# Designing a minibinder against GlcT

The target is the PRD domain of GlcT from Staphylococcus epidermidis.

Target sequence: DISVINKLINKSITIIETDLQHSIDKQTIQYQRFIRHIQFLIYRLTKGEYLEAQENFISMIKTMYPRSFNTAYKILKMIQREFSVYVYEAEIVYLTLHINHFEVQISSE

Starting binder: MTEEEIEKAFKNQSGDAIQYLIENADPKQIKRFKKVAKRLAKESPEDAEIGDMVFNIIDVVIELQ

This is the structural model for those sequences.
């Protein structure tokens, strides 16, 4: 449902911008990839599916990108509440990578 | 692996299998993985999501080198 997806995207962007204390440039490939990821994340949740990751990869991402991981966690908790579903840690990790691209982009300004 | 084998693997595998392939690939195979991921980004939206995931994993692996 496009209406629900747009609502979740807007809430996600608000969370990210709040945590980064900066606006996100929506005219970038990073933004397009983030939007696509959220759309397929929601699609997987409606099918009872989830992405998987090796434990060492999960641990590495949490250690390397603790701020982005925390932001991703907030977004996934918001989505979890909206759909009343469980969200696996691997989904947080993959979302972390998208958020890190925003953080890197802003830091390079 | 050939490009066809790579594409099939990417489409049929979860993220953990893709991570394994990338972590164990030499630079020549990484170049092929990027080529396949770039092609996937131009196909269906589902294929593009897979390609995006591959690029994200490669970025992490390269950053560690």
């Amino acid at each position: 449902d496009i209406s629900v997806i747009n609502k979740l995207i807007n809430k996600s962007i608000t969370i990210i911008e709040t945590d980064l204390q900066h606006s996100i440039d929506k005219q970038t490939i990073q933004y397009q990839r983030f939007i696509r990821h959220i759309q397929f994340l929601i699609y997987r949740l409606t099918k009872g599916e989830y992405l998987e990751a090796q434990e060492n990869f999960i641990s590495m991402i949490k250690t390397m990108y603790p701020r982005s991981f925390n932001t991703a966690y907030k977004i996934l908790k918001m989505i979890q509440r909206e759909f009343s579903v469980y969200v696996y840690e691997a989904e947080i990790v993959y979302l972390t990578l998208h958020i890190n691209h925003f953080e890197v982009q802003i830091s390079s300004e | 692996m050939t490009e066809e084998e790579i594409e099939k693997a990417f489409k049929n595998q979860s993220g953990d299998a893709i991570q394994y392939l990338i972590e164990n690939a030499d630079p020549k195979q990484i170049k092929r993985f990027k080529k396949v991921a770039k092609r996937l980004a131009k196909e269906s939206p589902e294929d593009a999501e897979i390609g995006d995931m591959v690029f994200n994993i490669i970025d992490v692996v390269i950053e560690l080198q």

Every structure and binding effect described here is a computed prediction, and none has been measured.

## Binder helices 2 and 4

What happens when the starting binder takes D16A and Q19E in helix 2, along with E49F in helix 4? Predicted binding is weaker. Neither sequence has a reliably modelled position on the target, so contacts cannot explain the difference. The starting binder remains the parent sequence, the best design so far, on which the next step is built.

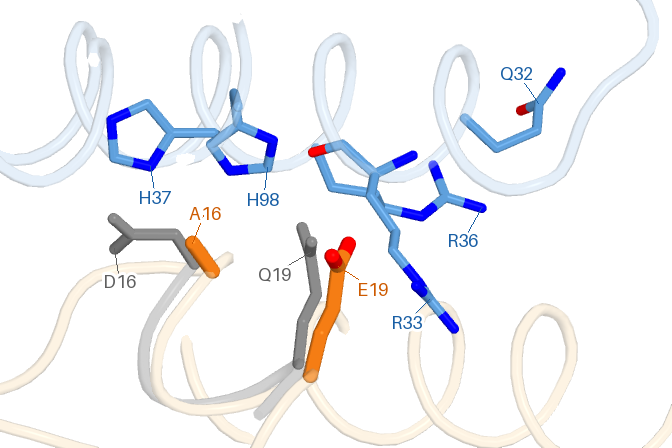
Q19E and D16A are shown with the old binder laid onto the new pose, old side chains in gray, new ones in orange, and target Q32, R33, R36, H37 and H98 in blue. Here and below, any dashes link polar atoms that lie close in one sampled model; the text goes by what most predictions agree on, which may be fewer bonds.

What does E46W, in helix 4, do alone? It is predicted to improve binding greatly. The binder now settles into a definite pose, with its W46 against target F40. A broad aromatic ring can cover a phenylalanine without the cost of burying a charge, which probably makes it a better partner than glutamate. W46 joins the parent sequence.

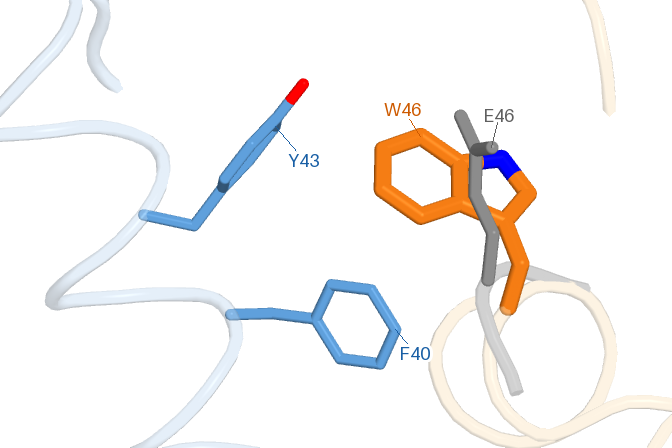
E46W is shown with target F40 and Y43.

How does the binder fare with W46K and M53I, both in helix 4? It is less likely to bind, by the model. Binder K46 still lies against target F40, presumably through its hydrocarbon stem, which offers less surface than a ring. Binder M53 touches target L51 and Y94, whereas I53 reaches only Y94 here, and binder D16 shifts away from target E52. The two replacements are not tested separately, and both are set aside.

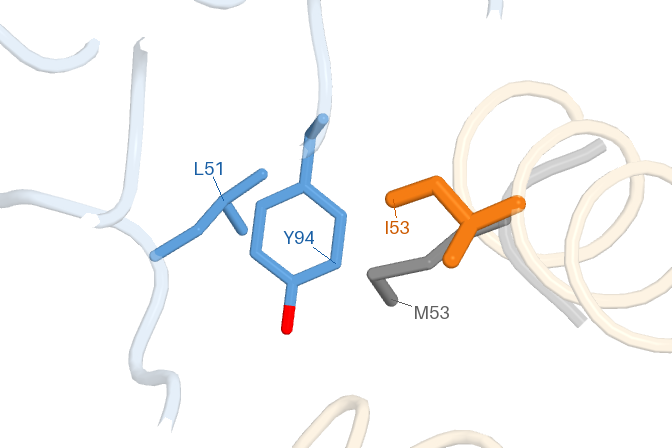
M53I is shown with target L51 and Y94.

What follows from pairing W46E with E49Y? Predicted binding is much weaker, and the parent sequence stands. The pose becomes uncertain, so neither the binder's W46 contact nor its E49 contacts can be traced. In the parent sequence, E49 rests against target R36, H37 and F40, hydrogen bonds to that histidine and forms a salt bridge with target R44. Undoing the tryptophan could explain the loss alone, so little is learned about tyrosine.

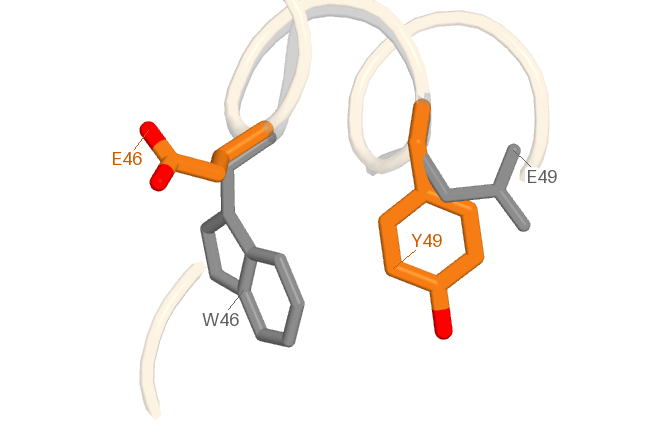
E49Y and W46E are shown with the old binder laid onto the new pose.

What is the effect of reversing a helix 4 charge with D52K? The replacement is predicted to impair binding severely and is dropped. Binder D52 forms salt bridges with target R33 and R36, while the lysine variant has no dependable pose. The likely reason is that a positive side chain turns attraction to both arginines into repulsion.

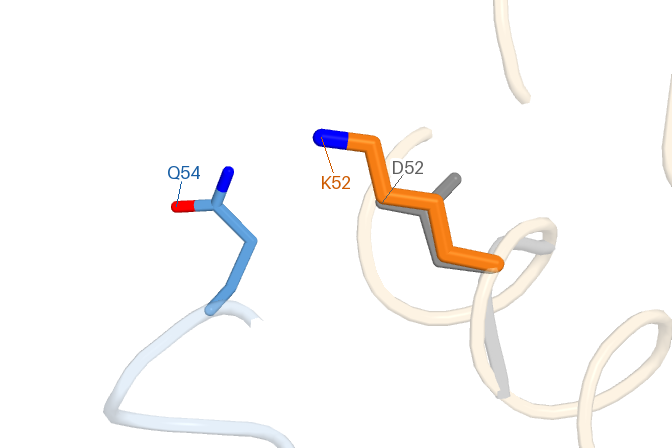
D52K appears with target Q54, the old binder overlaid on the new pose.

## Around the target loop from L51 to Q54

Suppose D16A accompanies W46E and E49Y: what then? By the model, this design is far less likely to bind, and it is not kept. Binder D16 lies along target E52, A53 and Q54, with a backbone-to-backbone hydrogen bond to E52, although the two acidic side chains sit close together. Alanine should ease that repulsion, but the variant cannot be placed reliably. The two helix 4 replacements already have that effect without D16A and may mask any benefit.

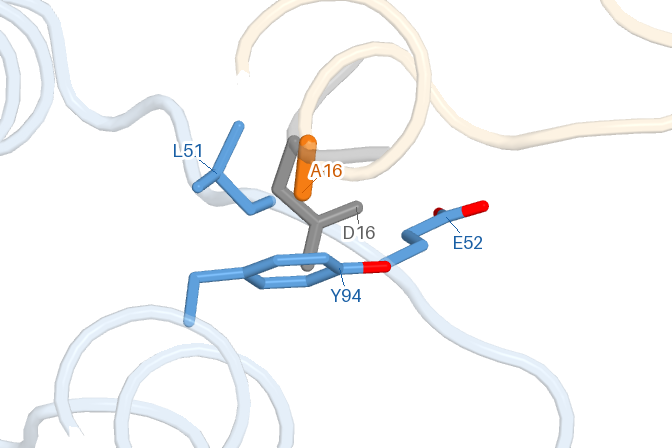
D16A appears with target L51, E52 and Y94, the old binder overlaid on the new pose.

What does Q19E do by itself? It makes predicted binding much weaker, so Q19 stays. Binder Q19 touches target A53 and F57 and hydrogen bonds to target Y94 and the Q54 backbone; with glutamate, no clear pose emerges. The two side chains are nearly the same shape, which points to charge or the loss of a hydrogen bond donor. Another acid may be poorly tolerated between binder D16 and E23, near target E52.

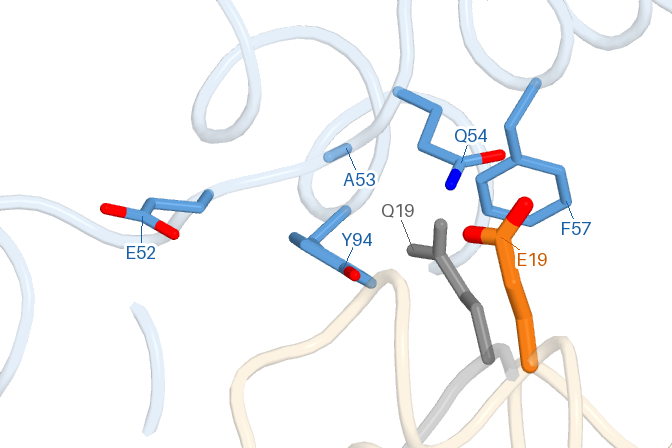
Q19E is shown with target E52, A53, Q54, F57 and Y94.

How do Q19S, E49D and F55E act together? They are predicted to impair binding greatly, and none is retained. The binder again lacks a settled position. Its shorter S19 and D49 may fall short of the partners that Q19 and E49 reach. Binder F55 has no consistent target contact, but an acid there could disturb the binder's own fold. Any of the three might be responsible.

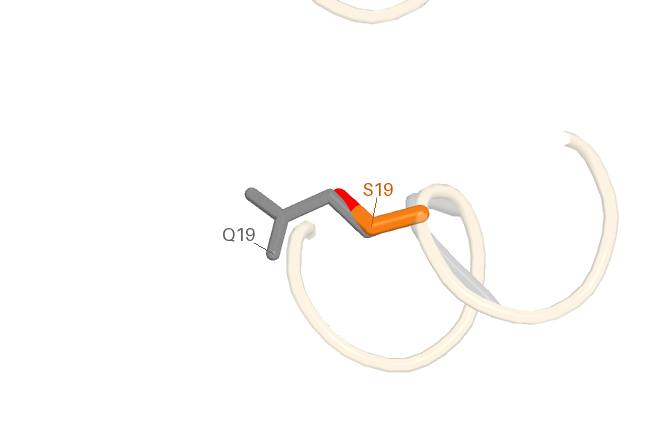
Q19S is shown with the old binder laid onto the new pose.

What comes of changing helix 2 with G15S, D16A and E23M? Predicted binding is much stronger. Binder G15 only grazes target E52 and Y94, whereas S15 packs against target L51 and Y94 and hydrogen bonds to the E52 backbone. Binder A16 keeps the backbone hydrogen bond to target E52 while shedding the neighbouring negative charge. Binder E23 hardly reaches target N56, but M23 lies on the nonpolar target residues F57 and M60.

Helix 4 also gains contacts, with binder V60 and E63 meeting target M64 and binder F55 meeting target R33. A few are lost, including the bond from binder Q19 to target Y94. Less repulsion and better nonpolar packing plausibly explain the gain, though no single replacement can be credited. All three enter the parent sequence.

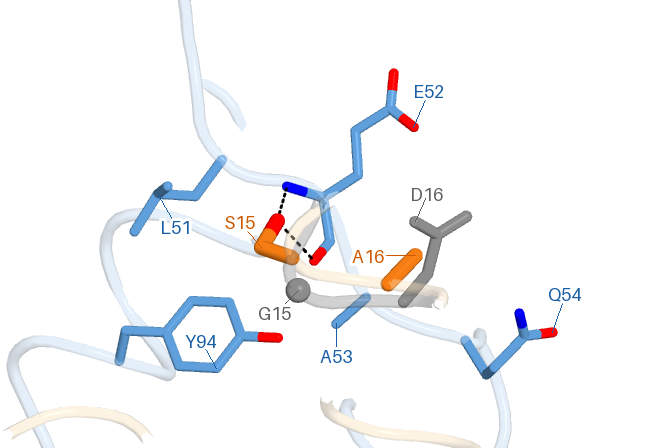
D16A and G15S are shown with target L51, E52, A53, Q54 and Y94.

## Along helix 4 and across to helix 2

How does the design respond to A48D? It becomes far less likely to bind, by the model, and A48 is retained. Binder A48 sits against target R36, so an acid might seem a natural partner, yet the aspartate variant has no trustworthy pose. Perhaps the space suits only a small side chain, or aspartate destabilizes a helix that already carries E49 and D52. The contacts do not settle this.

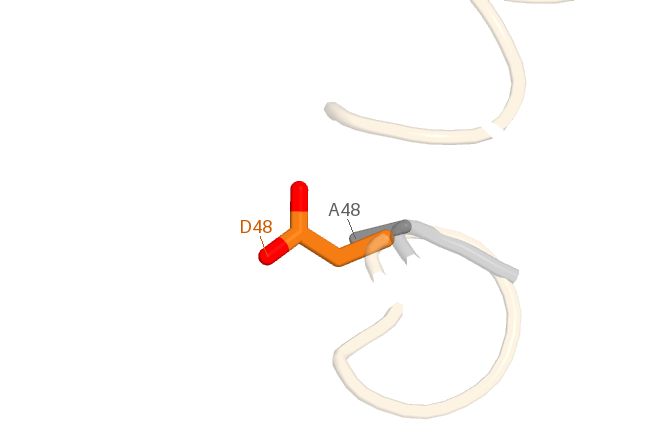
A48D is shown with the old binder laid onto the new pose.

What do E63K and L64Q do at the end of helix 4? The pair is predicted to impair binding and is discarded. Binder E63 packs against target M64 and Y65 and hydrogen bonds to the tyrosine, while K63 only brushes these and target N100. Binder Q64 keeps the leucine's contacts with target M60 and M64, though a polar amide probably suits methionines less well. Binder M23 also loses its packing, and the cost cannot be divided between the replacements.

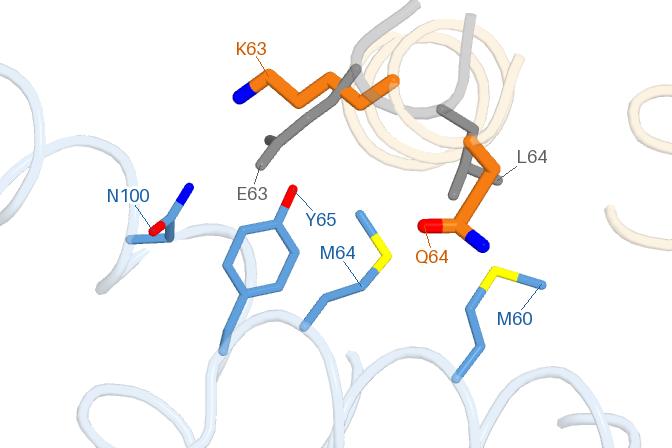
E63K and L64Q are shown with target M60, M64, Y65 and N100.

What happens when Q19E and M53I are combined in the present parent sequence? Predicted binding is stronger, and both are carried forward. Binder E19 keeps the glutamine's contact with target F57 and its bond to the Q54 backbone, adding packing on target A53 and a hydrogen bond to target Y94. Binder I53 touches target L51 as well as Y94, where M53 in this parent sequence reaches only Y94.

Both replacements appear in earlier steps with weaker predicted binding. One reading is that removing the binder's D16 and E23 has made room for a negative charge at 19, although I53 could also be supplying the gain. A replacement's value can depend on the sequence around it.

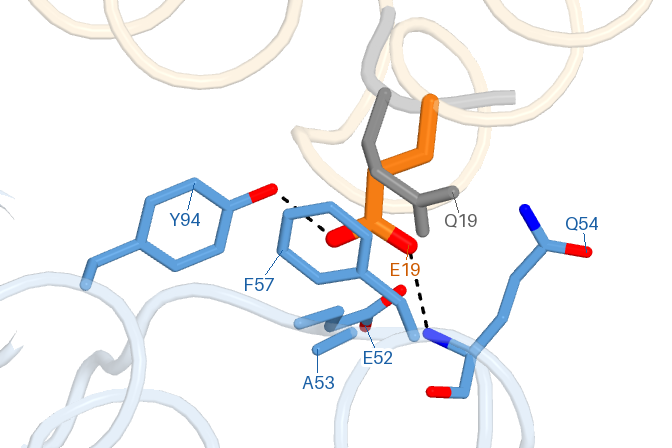
Q19E is drawn among target E52, A53, Q54, F57 and Y94.

What is the result of E49F with N56L? Predicted binding is about the same, so the parent sequence is kept. Binder F49 still lies on target R36, H37 and F40, but lacks the hydrogen bond to H37 and the salt bridge to R44. Binder N56 touches target L97 and hydrogen bonds to target H98 and H101; L56 simply packs against L97 and H98, while binder D59 picks up a bond to H101. Nonpolar packing and that new bond may offset the lost polar contacts.

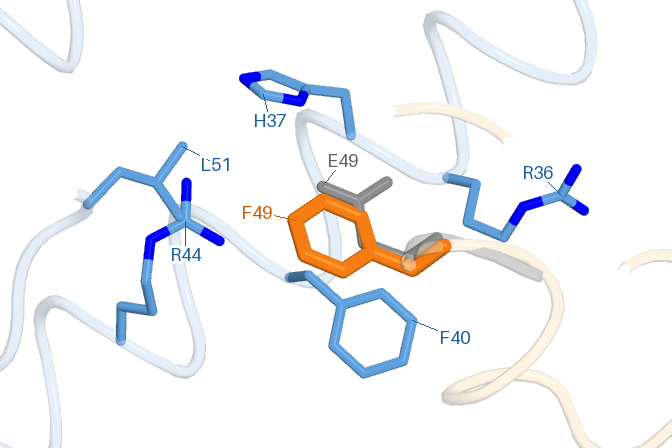
E49F is shown with target R36, H37, F40, R44 and L51.

And if E49F comes with W46E and L64Q instead? The model makes this binder far less likely to bind, and it is rejected. No firm pose remains to preserve the contacts of binder W46 and E49 around target F40, or of binder L64 with target M60 and M64. Since F49 and Q64 each allow a pose in other variants, while no sequence with E46 does, W46E is the leading suspect.

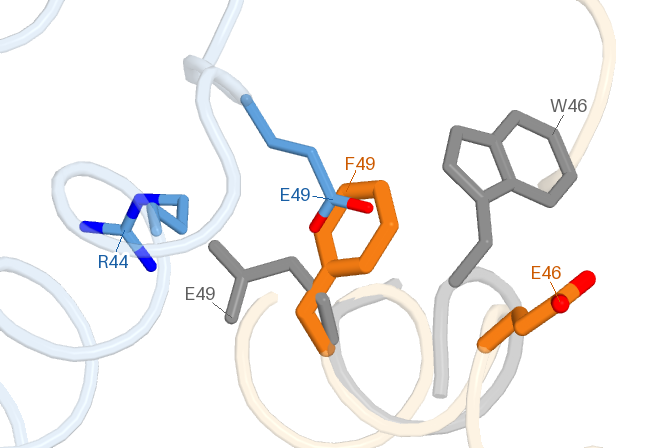
E49F and W46E appear with the target's R44 and E49, the old binder overlaid on the new pose.

## The target's loop, histidines and methionines

What does a hydroxyl in helix 2 bring, through A16S? Predicted binding is essentially unchanged, and A16 stays. Binder S16 keeps the alanine's backbone bond to target E52 and its packing on E52 and A53. It adds hydrogen bonds to target E52 and Q54, the latter through its own backbone. Such bonds may merely substitute for ones made with water, giving little net benefit.

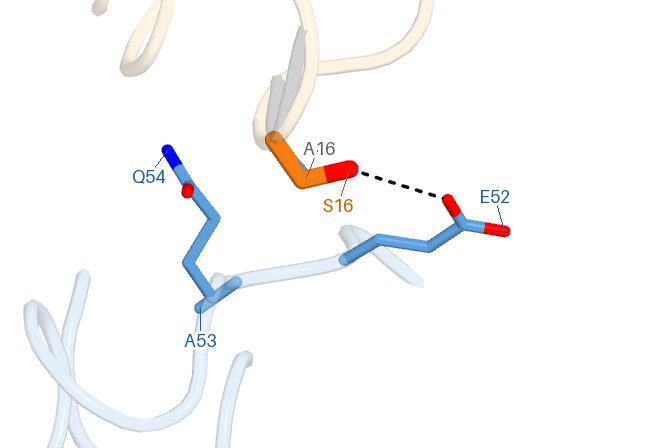
A16S is shown with target E52, A53 and Q54.

How does the binder's N56D, an amide exchanged for an acid, turn out? It is predicted to impair binding sharply and is not adopted. Binder D56 retains contact with target L97 and the bond to H101, but loses the bond to H98. Farther along the helix, binder E49 loses its salt bridge with target R44. Because leucine is tolerated at 56 alongside E49F, a negative charge in this packed site is a likelier cause than one missing hydrogen bond.

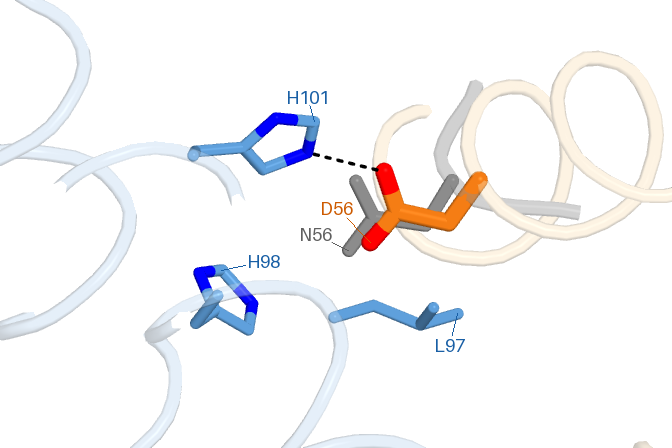
N56D is shown with target L97, H98 and H101.

What about E49W alone? Predicted binding is much weaker, leaving E49 in place. The glutamate's contacts with target R36, H37, F40 and R44 give way to an uncertain pose. Phenylalanine is accommodated here, at least with N56L, so losing the charge may not be the whole explanation. Tryptophan may be too bulky for the site.

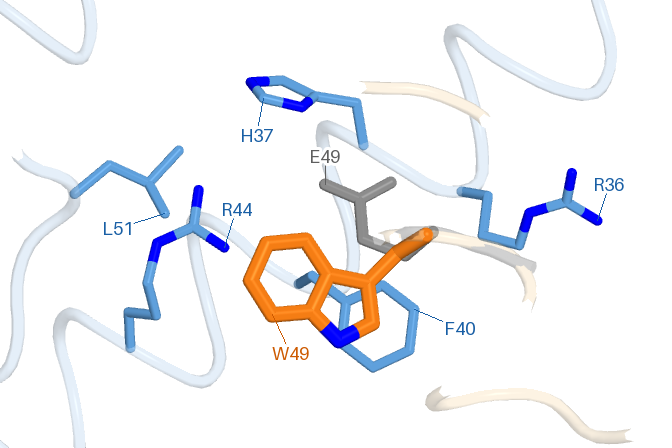
E49W is shown with target R36, H37, F40, R44 and L51.

What do the nonpolar replacements M23I and V60I produce? They give a design that is far less likely to bind, by the model, and neither is kept. Binder M23 lies on target F57 and M60, whereas the shorter, branched I23 makes no lasting contact. Binder V60 fits among target F57, I61, M64 and L97; I60 trades target M64 for M60 and Y65, and binder E63 and L64 lose some packing. Lost reach at 23, crowding at 60, or both could account for the result.

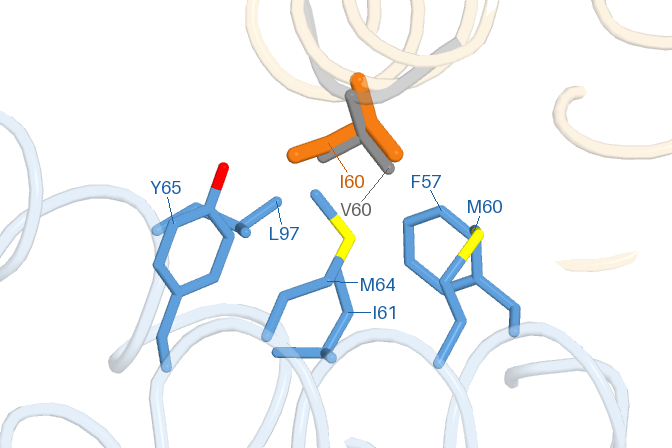
V60I is shown with target F57, M60, I61, M64, Y65 and L97.

## The whole interface

The best design carries G15S, D16A, Q19E, E23M, E46W and M53I. Its predicted binding is much stronger than that of the starting binder, and its interface is modelled with confidence.

Final binder: MTEEEIEKAFKNQSSAAIEYLIMNADPKQIKRFKKVAKRLAKESPWDAEIGDIVFNIIDVVIELQ

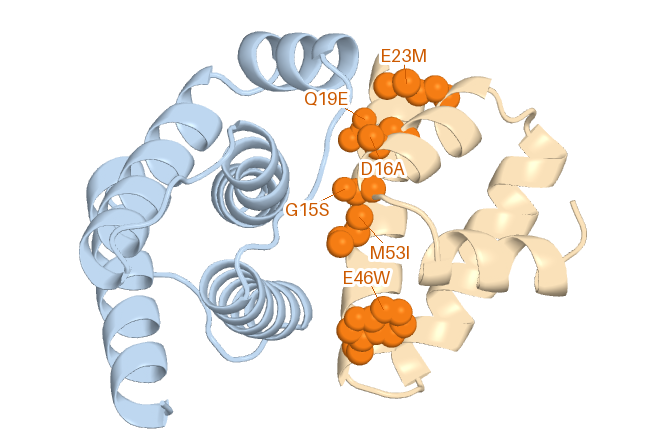
The whole final complex is shown with the target in pale blue, the binder in pale orange and the side chains that differ from the start as orange spheres.

On binder helix 4, the predictions favor tryptophan at 46 against target F40, the clearest single gain, and aspartate at 52 facing target R33 and R36. Between them, they favor a small alanine at 48 and a glutamate at 49 that reaches target H37 and R44. Binder position 56 suits an uncharged side chain beside target L97, H98 and H101, and the pair F49 and L56 does about as well as E49 and N56. The binder's nonpolar I53, I57, V60 and L64 cover the target surface from L51 and Y94 to M60 and M64, while its E63 bonds to target Y65.

On binder helix 2, the predictions favor small, uncharged residues at 15 and 16 along the backbone of target E52, and a long, flexible methionine at 23 over target F57 and M60. Glutamate at 19 is favored only in the company of those changes and I53. The predictions argue against glutamate at binder position 46, aspartate at 48 or 56, lysine at 52, tryptophan at 49, isoleucines at 23 and 60 together, and a row of acids on helix 2 facing the target loop.